# Interface chemistry of a minibinder for a neurobeachin beta-propeller protein

The target was a neurobeachin beta-propeller domain-containing protein from Strongylidae, and the sequence used may represent a single domain.

Target sequence: MGDSLDHRLTVRWNNFVTTTDSRCLITCGYPDYSFRVIDTDSARVRQVIYGHGDVVTCIARSETSLFADCYVVTGSNDCTVALWHWNGQQGFVAGEYNVPGETPSPRAILTGHEAAISALAVSAEHGLVLSGCEGMFILFARGPFGTCTPHATVILRCL

Starting minibinder sequence: GGISKAEIAAIAVKEAMELFRELEKERKEKGGKDESEEEFIEKVIEKMKKSIEKIYADWKKNN

Folding the sequences together gives this model.
Amino acid sequence: MGDSLDHRLTVRWNNFVTTTDSRCLITCGYPDYSFRVIDTDSARVRQVIYGHGDVVTCIARSETSLFADCYVVTGSNDCTVALWHWNGQQGFVAGEYNVPGETPSPRAILTGHEAAISALAVSAEHGLVLSGCEGMFILFARGPFGTCTPHATVILRCL
Amino acid sequence: GGISKAEIAAIAVKEAMELFRELEKERKEKGGKDESEEEFIEKVIEKMKKSIEKIYADWKKNN
Repeated sequence: MGDSLDHRLTVRWNNFVTTTDSRCLITCGYPDYSFRVIDTDSARVRQVIYGHGDVVTCIARSETSLFADCYVVTGSNDCTVALWHWNGQQGFVAGEYNVPGETPSPRAILTGHEAAISALAVSAEHGLVLSGCEGMFILFARGPFGTCTPHATVILRCL
Repeated sequence: GGISKAEIAAIAVKEAMELFRELEKERKEKGGKDESEEEFIEKVIEKMKKSIEKIYADWKKNN
């Protein structure tokens, strides 16, 4: 988990995930507000994904199976959580048409946090996302199984 | 130094998901015949909320 091919990430907390097949690293913390997909074999950046309005602080990913679509979930200093479709067969964050080379787009943007996102967990099997922020809120979001669109959000304020 | 607000949020999320995994395993061992997926998730969310509330209450005592 701790190793990154982009040493600029070592100045910040190492908030990144590897894919189950170990072919990609999905990384964050960049000052241009992007998160990025890096090919582990070539050390080349496959994608630079924009969409958040501030630094991406955390990433979570959960696969349901080798051949199922997967969620990548990002949290940001912009107080939002974004849900992205990960094409696990070809190794990219998907856009509208789920094809390589298109501009990635989020499937959902979860609002309700009033502070920077500091913690994420996801269960793709059950379509469940948990997120925590520095304002001591926990957000539960749930989508239908077999889709990438969550539609139920629960906020628990623990102040 | 104590545990920061960002750190306690991470602990709470981590422990809630660990509890979720335990309950999921228990359900699979029992077969889950009389409980729909929706009923299971609702029960688990309630238990996760209680776990989170306890973690924050304990943190506040030591703050």

The site combined strand residues, including the nonpolar A121, L128, L130, M136, I138, F140 and L156 and the charged R142, with loops bearing E125, H126, E134, C158 and L159. The 63-residue binder faced it with two helices. Below, residues numbered above 100 belong to the target, and the rest to the binder unless stated otherwise.

All structures and effects on binding were computed, not measured. Each mutant was made from, and compared with, the best design up to that point, called the reference.

## The target's loops and the second helix

The first mutant combined E24L and Y56D and was far less likely to bind, by the model, than the starting design. E24, on helix 1, had hydrogen-bonded to H126, while Y56, on helix 2, had rested against M136 and C158. Leucine cannot make that bond and aspartate suits nonpolar neighbours poorly, but the mutant could not be placed reliably, so either explanation remained an inference.

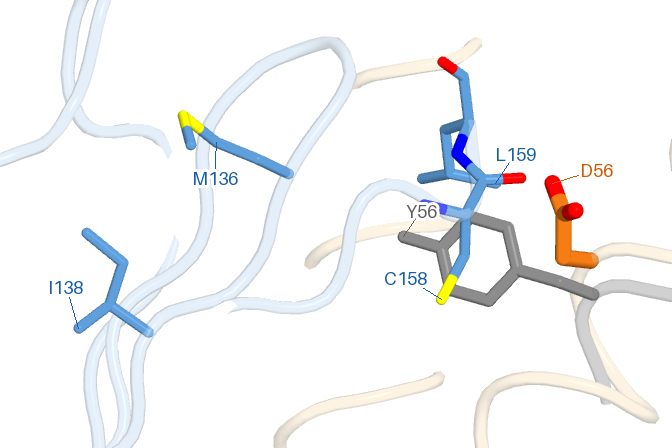
The Y56D edit beside target M136, I138, C158 and L159, with the old side chain in gray, the new one in orange and target residues in blue. In every panel, a dashed line is a polar contact in that particular model; some don't hold up in repeat predictions, and the text doesn't count them.

With E38D and E53L, both on helix 2, computed binding went up. The shorter D38 preserved the salt bridge to R142. E53 had only grazed L156, whereas L53 lay against both L156 and C158, and M48 additionally reached L128 and L130. Broader hydrophobic packing was a plausible cause, although neither edit was tested alone. This mutant became the reference.

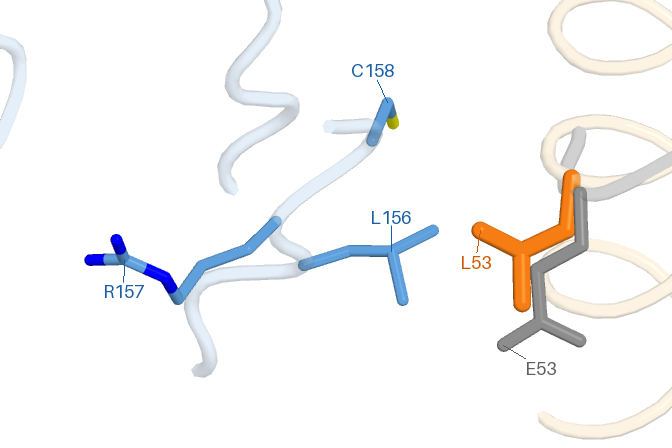
E53L is shown with target L156, R157 and C158.

## The first helix and the surroundings of H126 and R142

The predicted effect of A10R with M17F was positive, and both edits were carried forward. Where alanine had scarcely reached S118 and A119, R10 packed against them and hydrogen-bonded to the S118 backbone, despite lying near the like charge of the target's R12. F17 kept the methionine's contacts with A121 and V122 and added S123, L128 and L130. Either larger side chain may have helped by covering more of the strands.

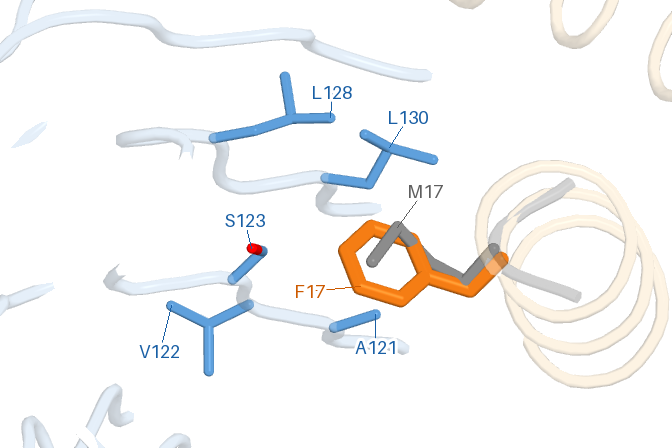
M17F among target A121, V122, S123, L128 and L130.

Computed binding went down when F20L was paired with E37F. L20 still met H126 but no longer reached S123, and F37 replaced a hydrogen bond to H126 with simple packing. Farther along helix 1, A6 lost its contacts with S118 and E134, while A9 and A12 gained F137. The changes were too dispersed to assign the decline to one edit.

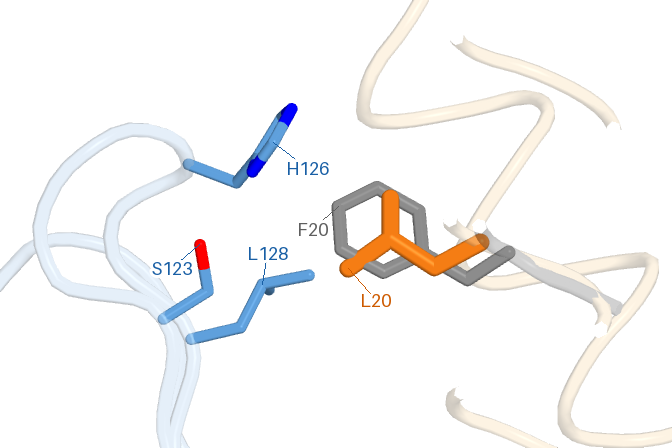
F20L next to target S123, H126 and L128.

A mutant bearing R21H and D38N was about as likely to bind, by the model, as the reference, which was retained. Position 21 gave up only a marginal contact with V122. N38 hydrogen-bonded to R142 in place of the salt bridge, suggesting that a neutral polar partner could also serve this arginine.

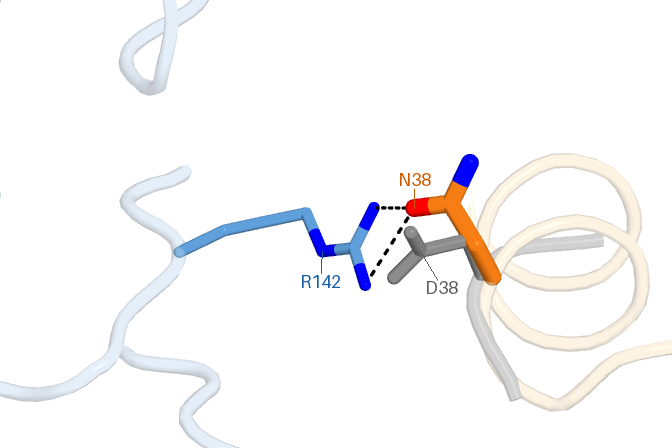
D38N and target R142.

R10A, I41M and Y56F together had a negative predicted effect. Returning to alanine removed the hydrogen bond to S118 and most of the packing there. M41 added L128 to its neighbours H126 and R142, and F56 kept the tyrosine's partners M136, I138 and C158. Loss of the arginine was the most evident cost, though it was not isolated.

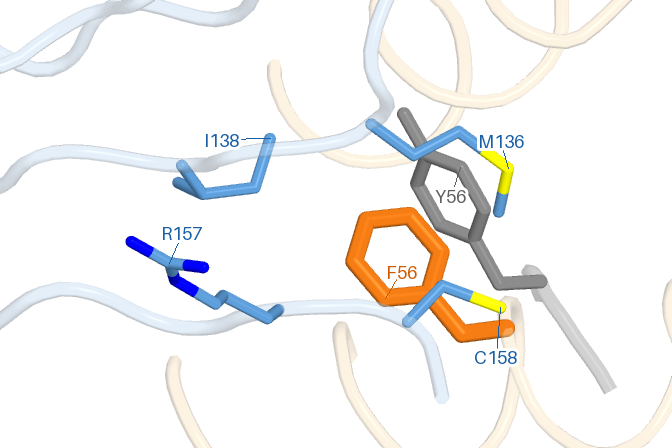
Y56F with target M136, I138, R157 and C158.

On introducing K5Y and F20Q, computed binding went down sharply. K5 had lain along E134 and M136; Y5 instead contacted C133, E134 and G135, hydrogen-bonding to the G135 backbone. Q20 exchanged packing on S123 and H126 for a hydrogen bond to H126. A6 also parted from S118 and E134, and A9 from G132, so the tyrosine may have disturbed the start of the helix while glutamine removed useful nonpolar surface.

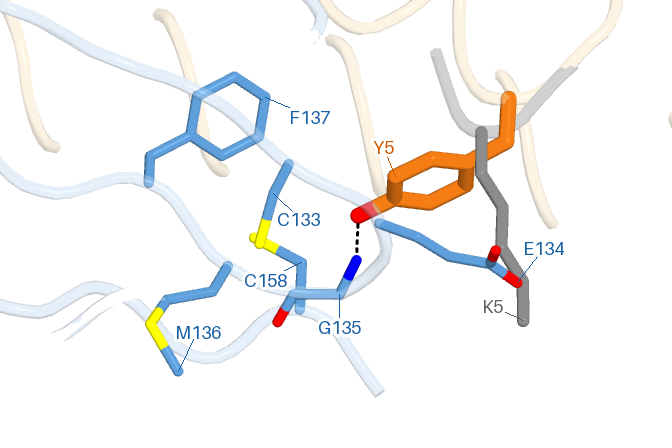
K5Y near target C133, E134, G135, M136 and F137.

## The nonpolar strands and the target's C-terminus

The combination of M48E, K49W and Y56S had a strongly negative predicted effect, and no dependable bound arrangement emerged. In the reference, M48 had covered L130 and F140, K49 had stretched across F140, V154 and L156, and Y56 had sat on M136, I138 and C158. Burying a carboxylate, accommodating a bulky indole or losing an aromatic ring could each have disrupted this hydrophobic patch.

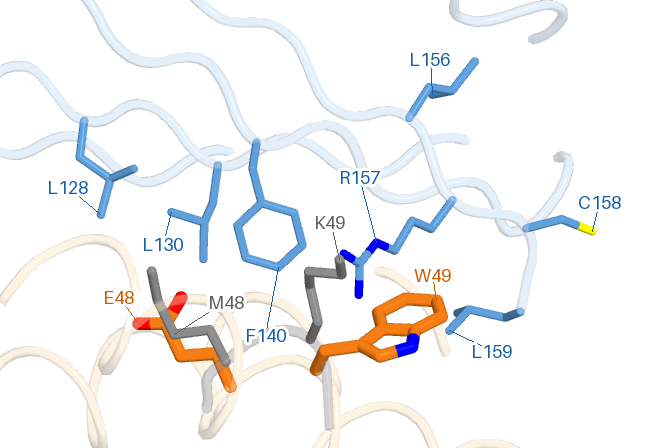
K49W and M48E, with target residues including L128, L130, F140 and L156.

W59M and K60A, at the end of helix 2, made the design less likely to bind, by the model. W59 had leaned on M136, and K60 had packed against L159 while hydrogen-bonding to the backbones of C158 and L159. Neither replacement held a consistent contact, which suggested that the original pair helped secure this end of the helix.

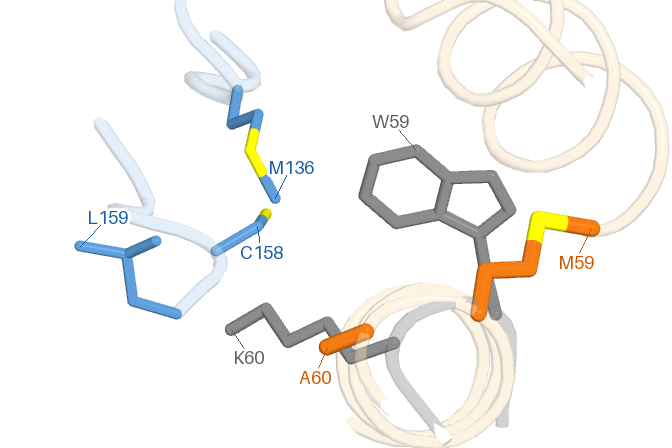
K60A and W59M opposite target M136, C158 and L159.

For K28Y, I45W and Y56K, computed binding went down. Y28 forfeited the salt bridge to E125, and K56 retained only M136 among the tyrosine's partners. W45 stayed on F140 but traded R142 for R157 and L159. The binder as a whole shifted, possibly to make room for the tryptophan, separating I41 from H126 and K49 from F140.

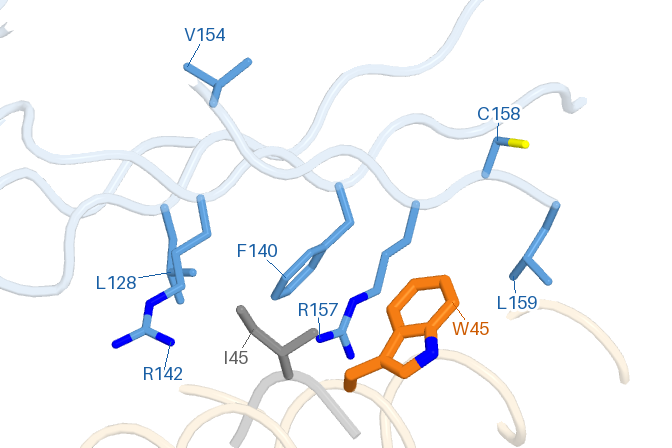
I45W amid target residues including F140, R142, R157 and L159.

The predicted effect of E37N with K60H was essentially neutral, and neither edit was kept. N37 dropped the hydrogen bond to H126. H60 still packed on L159 and bonded to the backbone of C158, though no longer to that of L159. The bond from position 37 thus seemed dispensable, and histidine appeared able to fill much of the lysine's role.

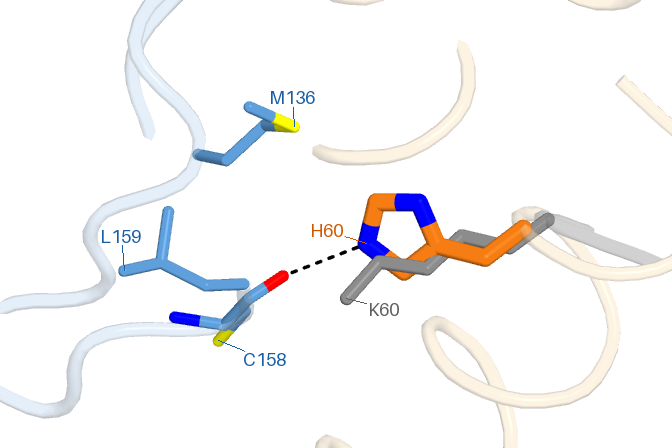
K60H alongside target M136, C158 and L159.

## The H126 loop and adjoining strands

The mutant carrying F20L, E24D and I41M was more likely to bind, by the model, and became the reference. L20 touched H126 but not S123, and D24 maintained the hydrogen bond to H126 while remaining near the like-charged E125. M41 and M48 both gained L128 and V13 gained L130, although E37 lost its bond to H126. Fuller packing on the two target leucines may have outweighed the losses. F20L and I41M had each appeared in a poorer mutant, showing why a combined result is an unreliable verdict on a single edit.

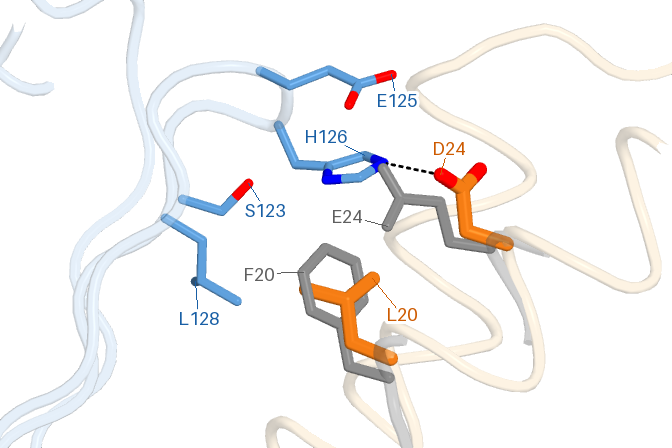
E24D and F20L around target S123, E125, H126 and L128.

F17M and E37F left computed binding about unchanged, so the reference stood. M17 retained only A121 from the ring's broad footprint, while F37 packed on H126, which the glutamate had merely brushed. The contacts did not readily explain the result: the edits may have offset each other, or the ring at position 17 may have mattered less than its footprint implied.

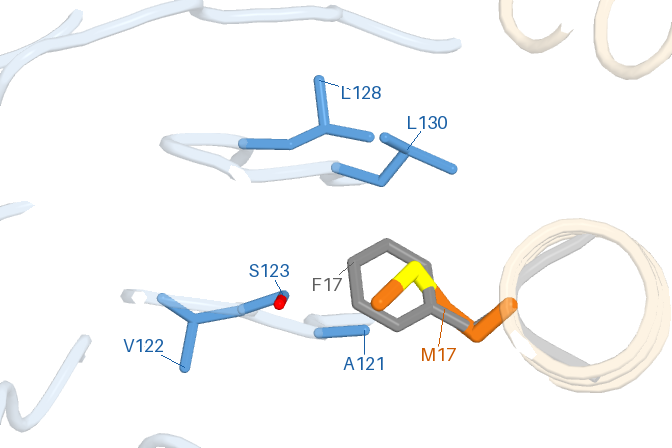
F17M over target A121, V122, S123, L128 and L130.

## The inward faces of both helices

With A9K, E37D and F40V, the design was much less likely to bind, by the model, and its position on the target was uncertain. E37 and F40 had made only glancing contacts around H126, whereas A9 had sat directly against G132. An alanine facing a glycine implies a close approach with little room for lysine, although F40V might also have loosened the binder's own core.

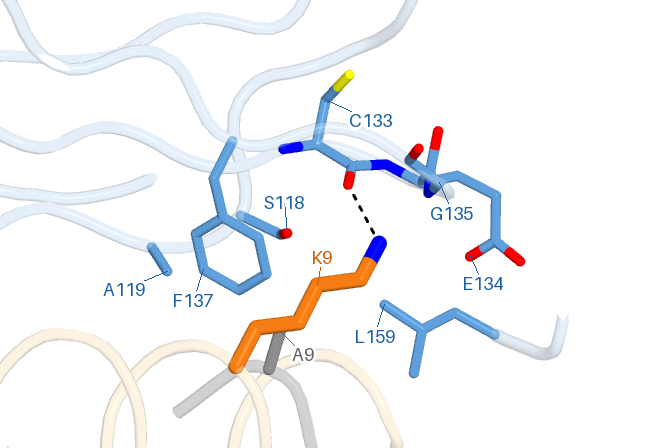
A9K with target residues including S118, A119, C133, E134, G135 and F137.

K28T, D38E and I52E produced a large negative predicted effect. The salt bridges from position 28 to E125 and from 38 to R142 both disappeared. I52 had packed against I138, F140 and L156, but E52 kept only L156, and I45 also lost F140. Since E38 had paired with R142 in the starting design, the charge introduced at hydrophobic position 52 was a likelier source of the disruption.

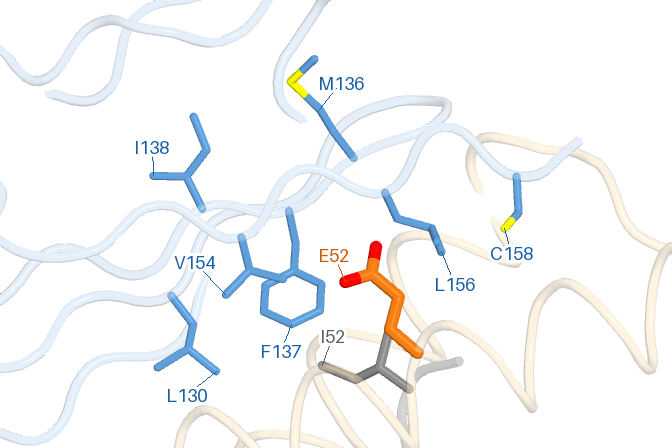
I52E facing target residues including L130, M136, I138, V154 and L156.

After the edits K5L, F17Y and L20P, computed binding went down steeply, and the complex could not be modelled with confidence. K5 had contacted E134 and M136, F17 the strand surface around A121 and L130, and L20 the loop residue H126. Proline lacks the backbone NH needed within a helix and may have distorted helix 1, while the tyrosine hydroxyl may have been poorly accommodated.

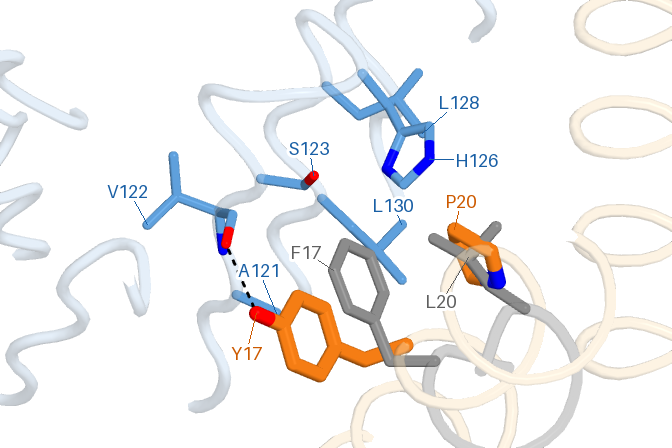
F17Y and L20P with target A121, V122, S123, H126, L128 and L130.

## The interface as a whole

The best design carried A10R, M17F, F20L, E24D, E38D, I41M and E53L. It was far more likely to bind, by the model, than the starting design, and its interface was predicted with confidence.

Final minibinder sequence: GGISKAEIARIAVKEAFELLRELDKERKEKGGKDESEDEFMEKVIEKMKKSILKIYADWKKNN

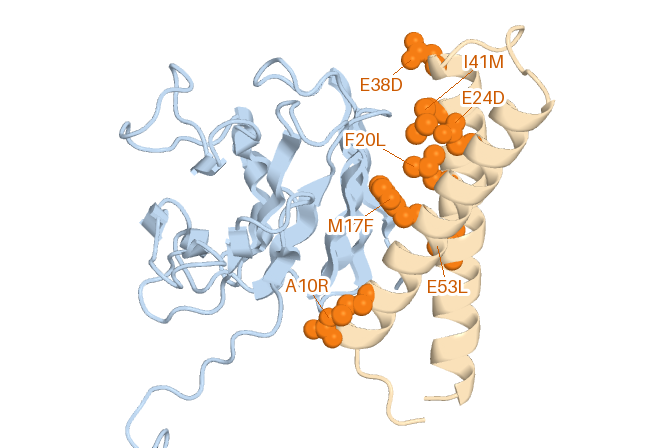
The final complex, with the target in pale blue, the binder in pale orange and side chains that differ from the start as orange spheres.

The predictions favored a continuous nonpolar face over the target's strands. Binder V13, F17, M41 and M48 covered the region of A121, L128 and L130, while I45, I52, L53, Y56 and the long side chain of K49 covered F140, I138, L156 and C158. Methionine was tolerated at 17 alongside F37. Every mutant that replaced Y56 fared worse, though always with other edits present.

Around this core, the favored designs had a small residue at 9 against G132, arginine at 10 reaching S118, a nonpolar residue at 20 and an acid at 24 beside H126, lysine at 28 for E125, and an acid or amide at 38 for R142. They also kept K5 along E134, W59 on M136 and a hydrogen-bond donor at 60 for the target's terminal backbone. As far as combined edits allowed a judgement, the predictions argued against charges at 48, 52 or 56, much bulkier residues at 9 or 45, and proline within helix 1.